# Side-chain swaps in a minibinder against a bacterial polyketide cyclase

The target is a bacterial polyketide cyclase: MIPAPPRFRFHGEWLLERPRHDVHAQLVDLEHYPDWWPEVRAVASLGPDDARVLISSRLPWTLDLVLHAVSRELECLETTLSGDLDGVVRWRLEEAGEGTRLLFEQEVEVTGRLLGLASYAARPVLVWNHDRMVASAVARLRSAPWR

The starting minibinder is: QEELFAVVIRVRGPDGRIQEVTFSALYDELARAKTPEERRKVYRKASREAQEAYDRIIAAYRREERAR

Backbone model:
């Protein structure tokens, strides 16, 4: 019997001092992720709702994913992932004074047998690395998108 | 509209600069396509070429990473 693919579930919440529409505009624009999100190395637009992304970090491997935009609502951005991971990412945005309360949810399964087995053994490191990648994005969302 | 069929790849290089590659070289083929089926063939070719270019760019990047 083959073991079930490893599943990861992540949550986060932050208070940003940027207006909600500015945060939303930055998050919805997948093509420009490499401009501000260091872990996103490359994006190829495959269609209006689809992009292929290459994500790298300090770990020795790179994730190759296809993203599909399910919702671009001001209050909720939902994107499905497929490829090296299968799952969903959701950002919820609430007004907080003149700023934004940003909520993050992600649930993914690791695909591929060898990567799946490795991720069971290295689960704490993978969780740590994922949390770093999300924190990196949030730090850049706190700043104006000055490039 | 032909801009809808331009595929753009944006890559952060080792120096931190963004390189942008646009695949719009199929405009002559699109201009010559007379039927919806011919247009669809051009669109499929463009999508395949974008995927191949993405793979070449990533492979080149990985070779440079290993050489450091």
């Amino acid at each position: 019997m083959i073991p079930a693919p490893p599943r990861f579930r992540f949550h986060g919440e932050w208070l940003l001092e940027r207006p909600r529409h500015d945060v939303h505009a930055q998050l919805v624009d997948l093509e420009h992720y490499p401009d501000w999100w260091p872990e996103v190395r490359a994006v190829a637009s495959l269609g209006p709702d689809d992009a292929r992304v290459l994500i790298s970090s300090r770990l020795p491997w790179t994730l190759d994913l296809v993203l599909h935009a399910v919702s671009r609502e001001l209050e909720c951005l939902e994107t499905t992932l497929s490829g090296d991971l299968d799952g969903v990412v959701r950002w919820r945005l609430e007004e907080a004074g003149e700023g934004t309360r940003l909520l993050f949810e992600q649930e993914v399964e690791v695909t591929g047998r060898l990567l799946g087995l490795a991720s069971y053994a290295a689960r704490p490191v993978l969780v740590w690395n994922h949390d770093r990648m999300v924190a990196s994005a949030v730090a850049r969302l706190r700043s104006a998108p000055w490039r | 509209q032909e801009e809808l069929f331009a595929v753009v790849i944006r890559v952060r290089g080792p120096d931190g600069r963004i390189q942008e590659v646009t695949f719009s070289a199929l405009y002559d083929e699109l201009a010559r396509a007379k039927t919806p089926e011919e247009r669809r063939k051009v669109y499929r070719k463009a999508s395949r070429e974008a995927q191949e270019a993405y793979d070449r760019i990533i492979a080149a990047y990985r070779r440079e990473e290993r050489a450091r």

Every structure and binding effect described here is a computational prediction, not a measurement.

Trial 1. We begin with Q51N/R62E in the binder's second helix, and predicted binding improves. Q51 only grazes the target, whereas the shorter N51 hydrogen-bonds to target R52. That may outweigh the lost contacts of binder 62 with target T62 and binder Y61 with target R41, though neither swap is tested alone. This becomes the parent, our best design so far.

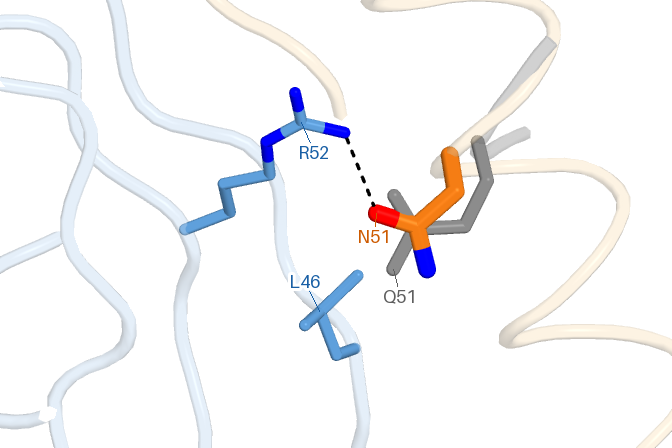
Q51N beside target L46 and R52, with the old side chain gray, the new one orange and target residues blue. In every panel, a dashed line is a polar contact in that particular model; a bond that most other predictions lack is treated as absent in the text.

Trial 2. The likely effect of F5G/V7L/V11M/R12I is that predicted binding gets much weaker. No reliable complex emerges. In the parent, F5 rests on target G47, V11 on target A42, and R12 hydrogen-bonds to the backbone of target P34, P38 and V40. With so much disturbed, we cannot single out a cause. The parent stays.

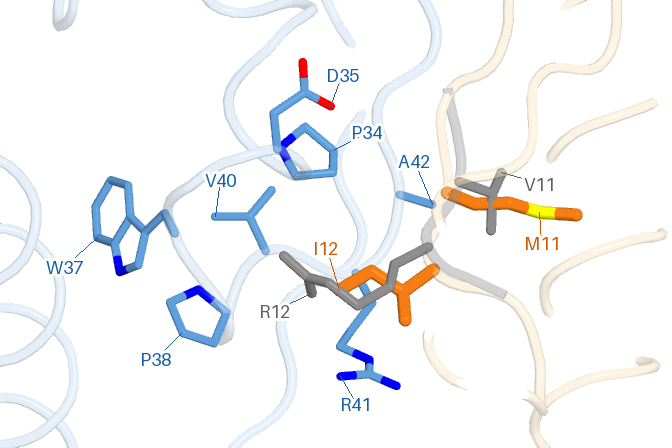
R12I and V11M near target P34, P38, V40, R41 and A42.

Trial 3. For the Y54D variant, the modelled interface binds far worse, with no dependable placement. The binder's Y54 lies against target A44 and R52 and hydrogen-bonds to the backbone of target L54. Aspartate is short and charged, so it presumably replaces neither the ring's surface nor its reach. We keep tyrosine.

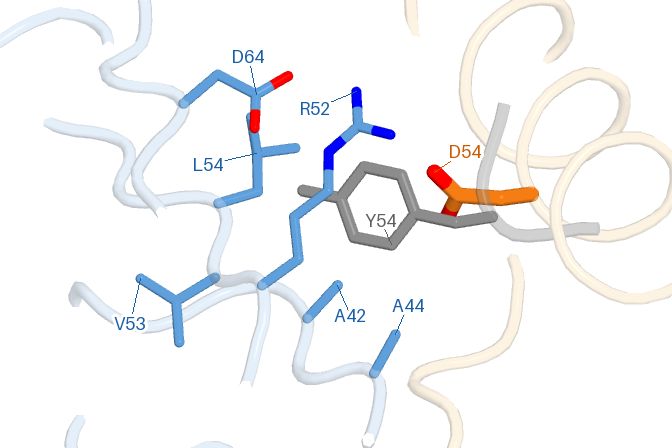
Y54D, laid onto the parent's pose, near target A44, R52 and L54.

Trial 4. Next comes F5S/Y54D, and predicted binding worsens sharply, again without a credible complex. Serine removes the ring that touches target G47, but Y54D does such damage alone that we learn little about F5S. Both are dropped.

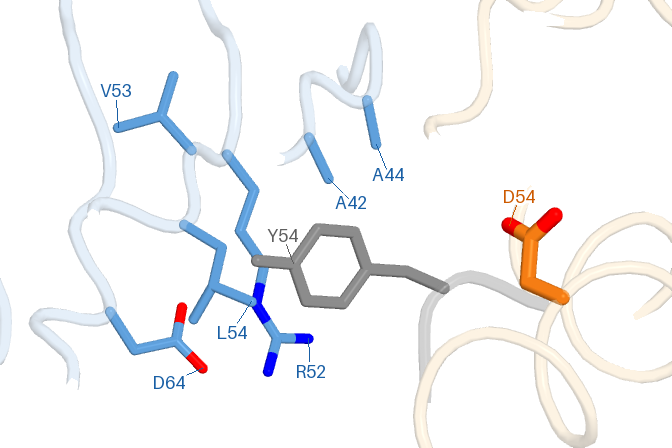
Y54D, overlaid on the parent's pose, with target A42, A44, R52 and L54.

Trial 5. The predicted effect of R12W/D55E is that binding gets much weaker, with no settled pose. Tryptophan cannot reproduce arginine's hydrogen bonds to the target backbone around P38, and the longer glutamate may misalign the salt bridge to target R52. Either could be responsible, and neither is kept.

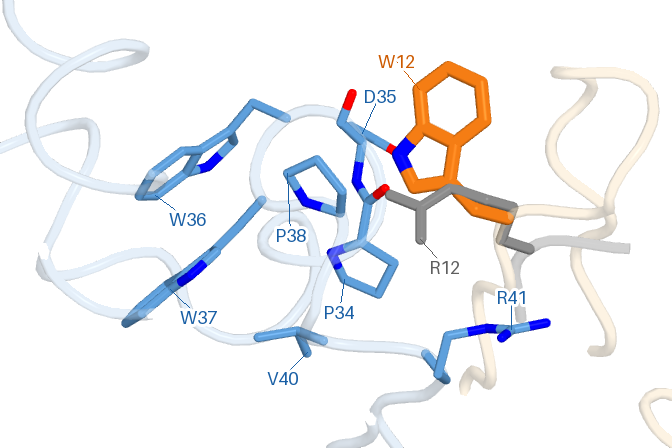
R12W beside target P34, W37, P38, V40 and R41.

Trial 6. The R10K/Y61Q/E65R variant is predicted to bind about the same. On the binder's first strand, K10 preserves the salt bridge to target D35 and the backbone pairing with target V43, suggesting that either positive side chain serves. On the helix, Q61 gains a hydrogen bond to target R41, while R65 gives up a salt bridge to it. The parent stands.

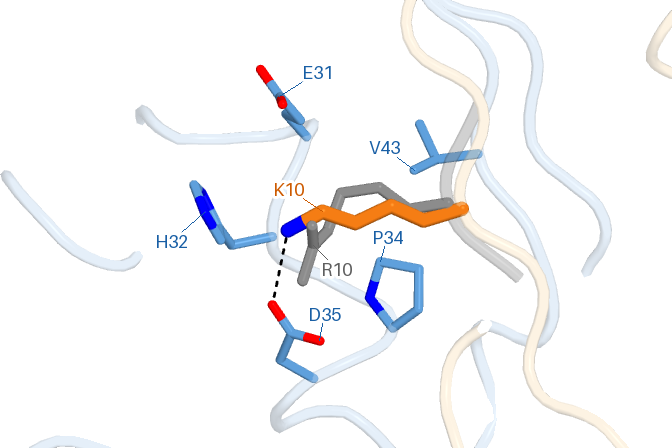
R10K near target E31, H32, D35 and V43.

Trial 7. Now take V7P, just before the first strand: predicted binding improves. Proline, like valine, only brushes target S45, but binder F5 now also packs against target S45 and L46, and binder N51 against L46. Proline restricts the backbone, so it may hold the loop in a helpful shape. We carry it forward.

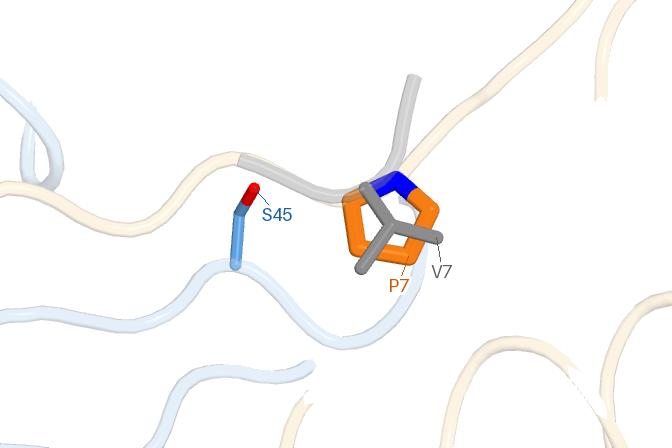
V7P beside target S45.

Trial 8. The expected effect of A50I/E65I is that binding gets stronger. On the binder's helix, A50 scarcely reaches target L46, while I50 packs against both S45 and L46. This added hydrophobic contact plausibly outweighs losing the salt bridge from binder E65 to target R41. Both swaps join the parent.

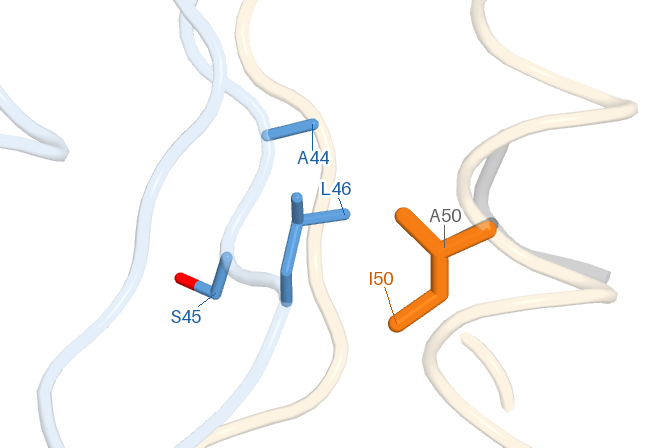
A50I beside target A44, S45 and L46.

Trial 9. For V8I/N51Q/D55E, the computed interface binds far worse. I8 retains the backbone pairing with target S45, but Q51 loses its contacts with target L46 and R52, and E55 loses the salt bridge to R52. Both helix swaps keep the functional group and add a methylene, which suggests that length matters here. The parent stays.

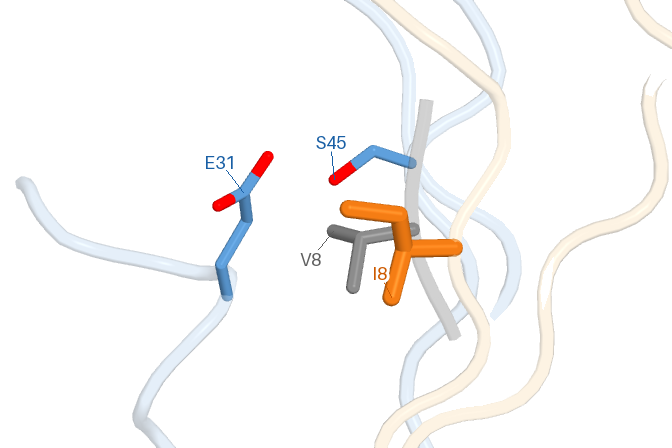
V8I near target E31 and S45.

Trial 10. We turn to F5N/Y54W, and predicted binding worsens. Tryptophan spreads over more of the target's strands and hydrogen-bonds to target D64, though tyrosine's bond to the target L54 backbone goes. Meanwhile, N5 abandons phenylalanine's packing along target S45 to P48. That loss could mask a useful tryptophan, but both are set aside.

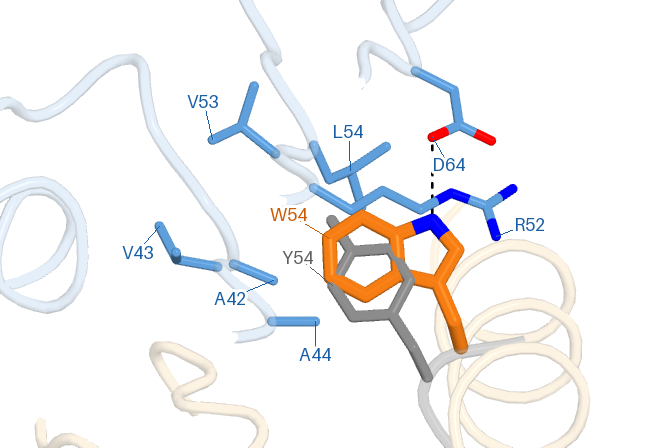
Y54W among target A42, V43, A44, R52, V53, L54 and D64.

Trial 11. The expected effect of R10Q/N51Q is that binding gets far weaker, with no trustworthy complex. Neutral glutamine cannot form the salt bridge from binder 10 to target D35, and position 51 again loses the asparagine that bonds to target R52. We cannot divide the blame, and we keep neither.

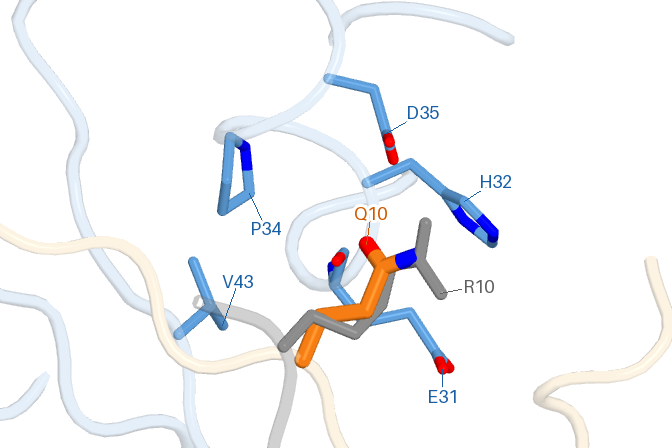
R10Q, laid onto the parent's pose, near target E31, H32 and D35.

Trial 12. The I9L/V21I/I58K variant is predicted to bind better. L9 still touches target A44, and position 21 stays out of contact. K58 keeps isoleucine's packing on target L54 and adds a salt bridge to target D64, which binder Y54 now also hydrogen-bonds. Lysine's greasy stem and charged tip seem to suit this spot, despite the positive target R52 and R113 nearby. This is our new parent.

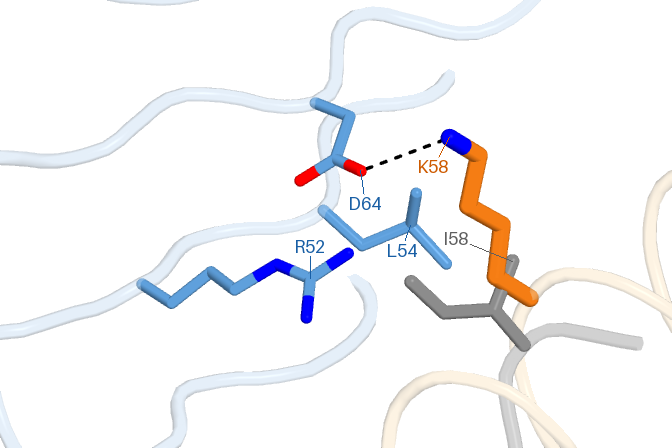
I58K beside target R52, L54 and D64.

Trial 13. Consider F5L/I18V: predicted binding worsens. V18 still meets target P34 and D35, but L5 touches only target P48, where phenylalanine covers S45 through P48. The missing ring is a plausible cause, although binder V11 and R12 lose some contacts too. The parent remains.

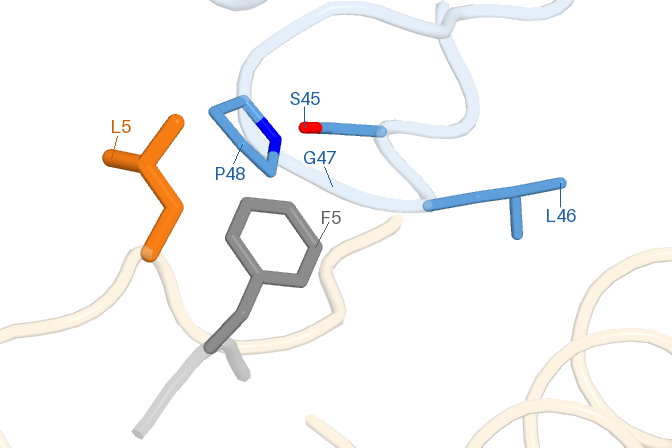
F5L beside target S45, L46, G47 and P48.

Trial 14. The computed effect of K45E is that binding gets neither stronger nor weaker. Neither side chain at this helix position makes lasting contact with the target, which probably explains why reversing the charge matters so little. We keep lysine.

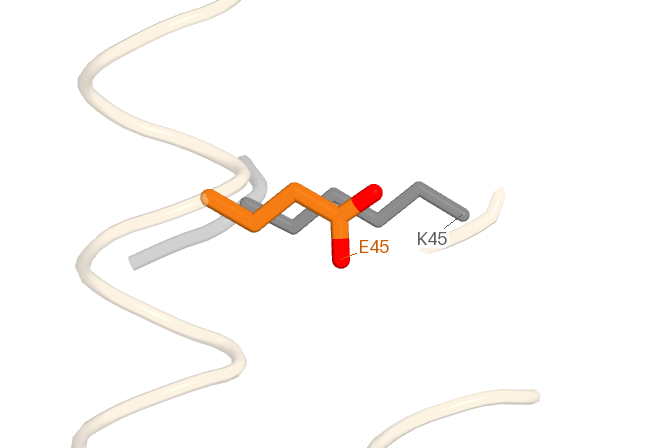
K45E, with no target residue close enough to draw.

Trial 15. For L9R/I50V/I65S, the modelled interface binds far worse and has no convincing pose. In the parent, these residues rest on target A44, L46 and W61, respectively. Each swap shrinks a nonpolar side chain or makes it polar, so poorer hydrophobic packing is a reasonable guess. None is kept.

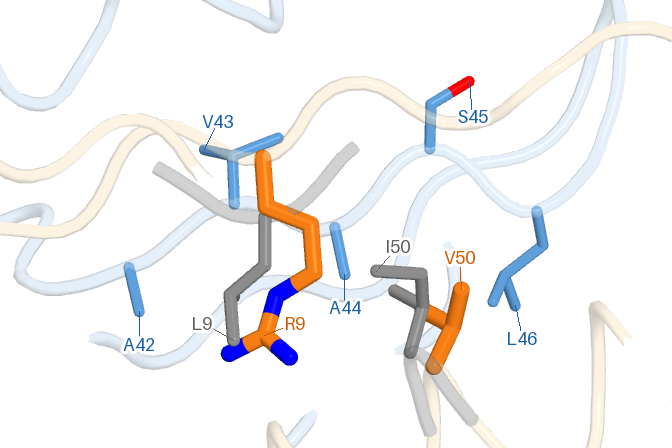
L9R and I50V near target A42 through L46.

Trial 16. Here we have V8Y/R10H/V11E/I18K, and predicted binding worsens greatly. Y8 adds contacts and the strands remain paired. However, H10 loses the salt bridge to target D35, and E11 hardly touches target A42. K18 forms its own bridge to D35 but leaves target P34. The new contacts apparently do not compensate, so the parent stays.

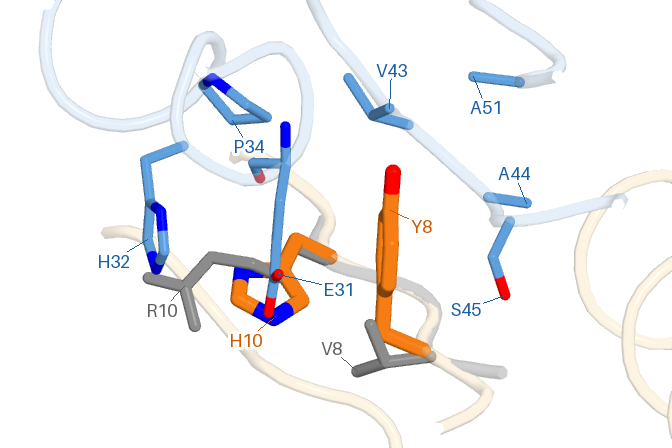
R10H and V8Y near target E31, H32, V43, A44 and S45.

Trial 17. The predicted effect of R12L/K41A/S47K/Y61V is that binding gets stronger. L12 surrenders arginine's hydrogen bonds to the target loop but keeps its backbone pairing, packs on target P38 and R41, and removes a positive charge beside R41. So arginine is not essential here. K47 packs on target L46, V61 on target R41 and L54, and binder A41 makes no steady contact. Binder E64 also gains a salt bridge to target R41. The swaps share the credit and are all kept.

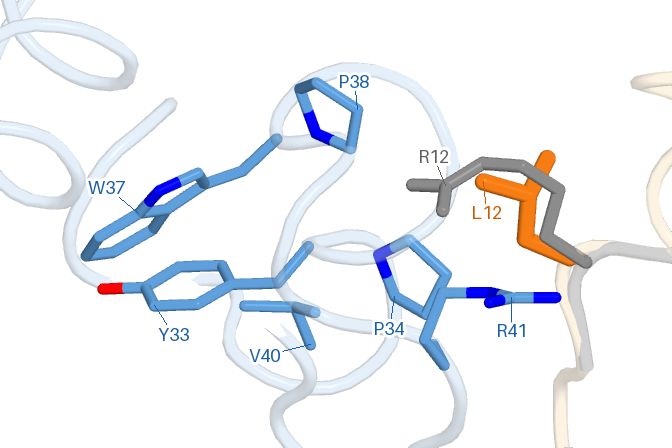
R12L beside target P34, W37, P38, V40 and R41.

This last design is the best overall, with a confidently modelled interface and far better predicted binding than the start: QEELFAPVLRVLGPDGRIQEITFSALYDELARAKTPEERRAVYRKAKREINEAYDRIKAAVEREIRAR

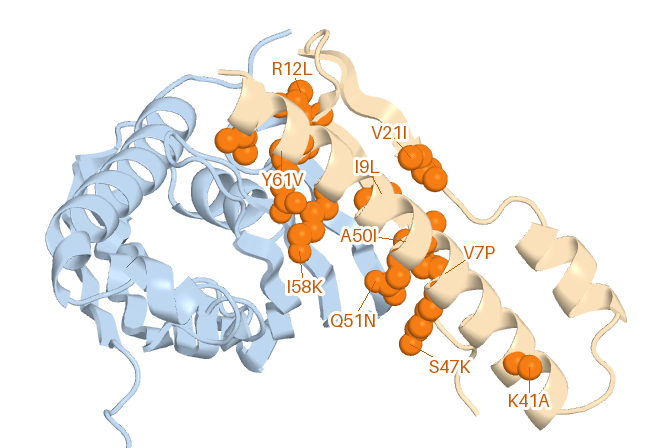
The final complex, with the target pale blue, the binder pale orange and side chains that differ from the start as orange spheres.

What does this target want? The predictions favor a binder strand whose residues 8, 10 and 12 pair with the backbone of target S45, V43 and R41. They favor a positive side chain at binder 10 for target D35, and nonpolar ones at 9 and 18 for target A44 and P34. Around target L46, they favor F5, a stiffening P7 and a sizeable hydrophobic I50.

On the binder's helix, they favor a large aromatic at 54, with tyrosine the best supported, short N51 and D55 facing target R52, and K58 reaching target D64. Leucine is accommodated at 12, and position 45 appears indifferent to charge.

The clearest thing to avoid is aspartate at 54. Designs that lengthen 51 or 55, remove the ring at 5 or neutralize 10 are also predicted to bind worse, though those swaps always come with others.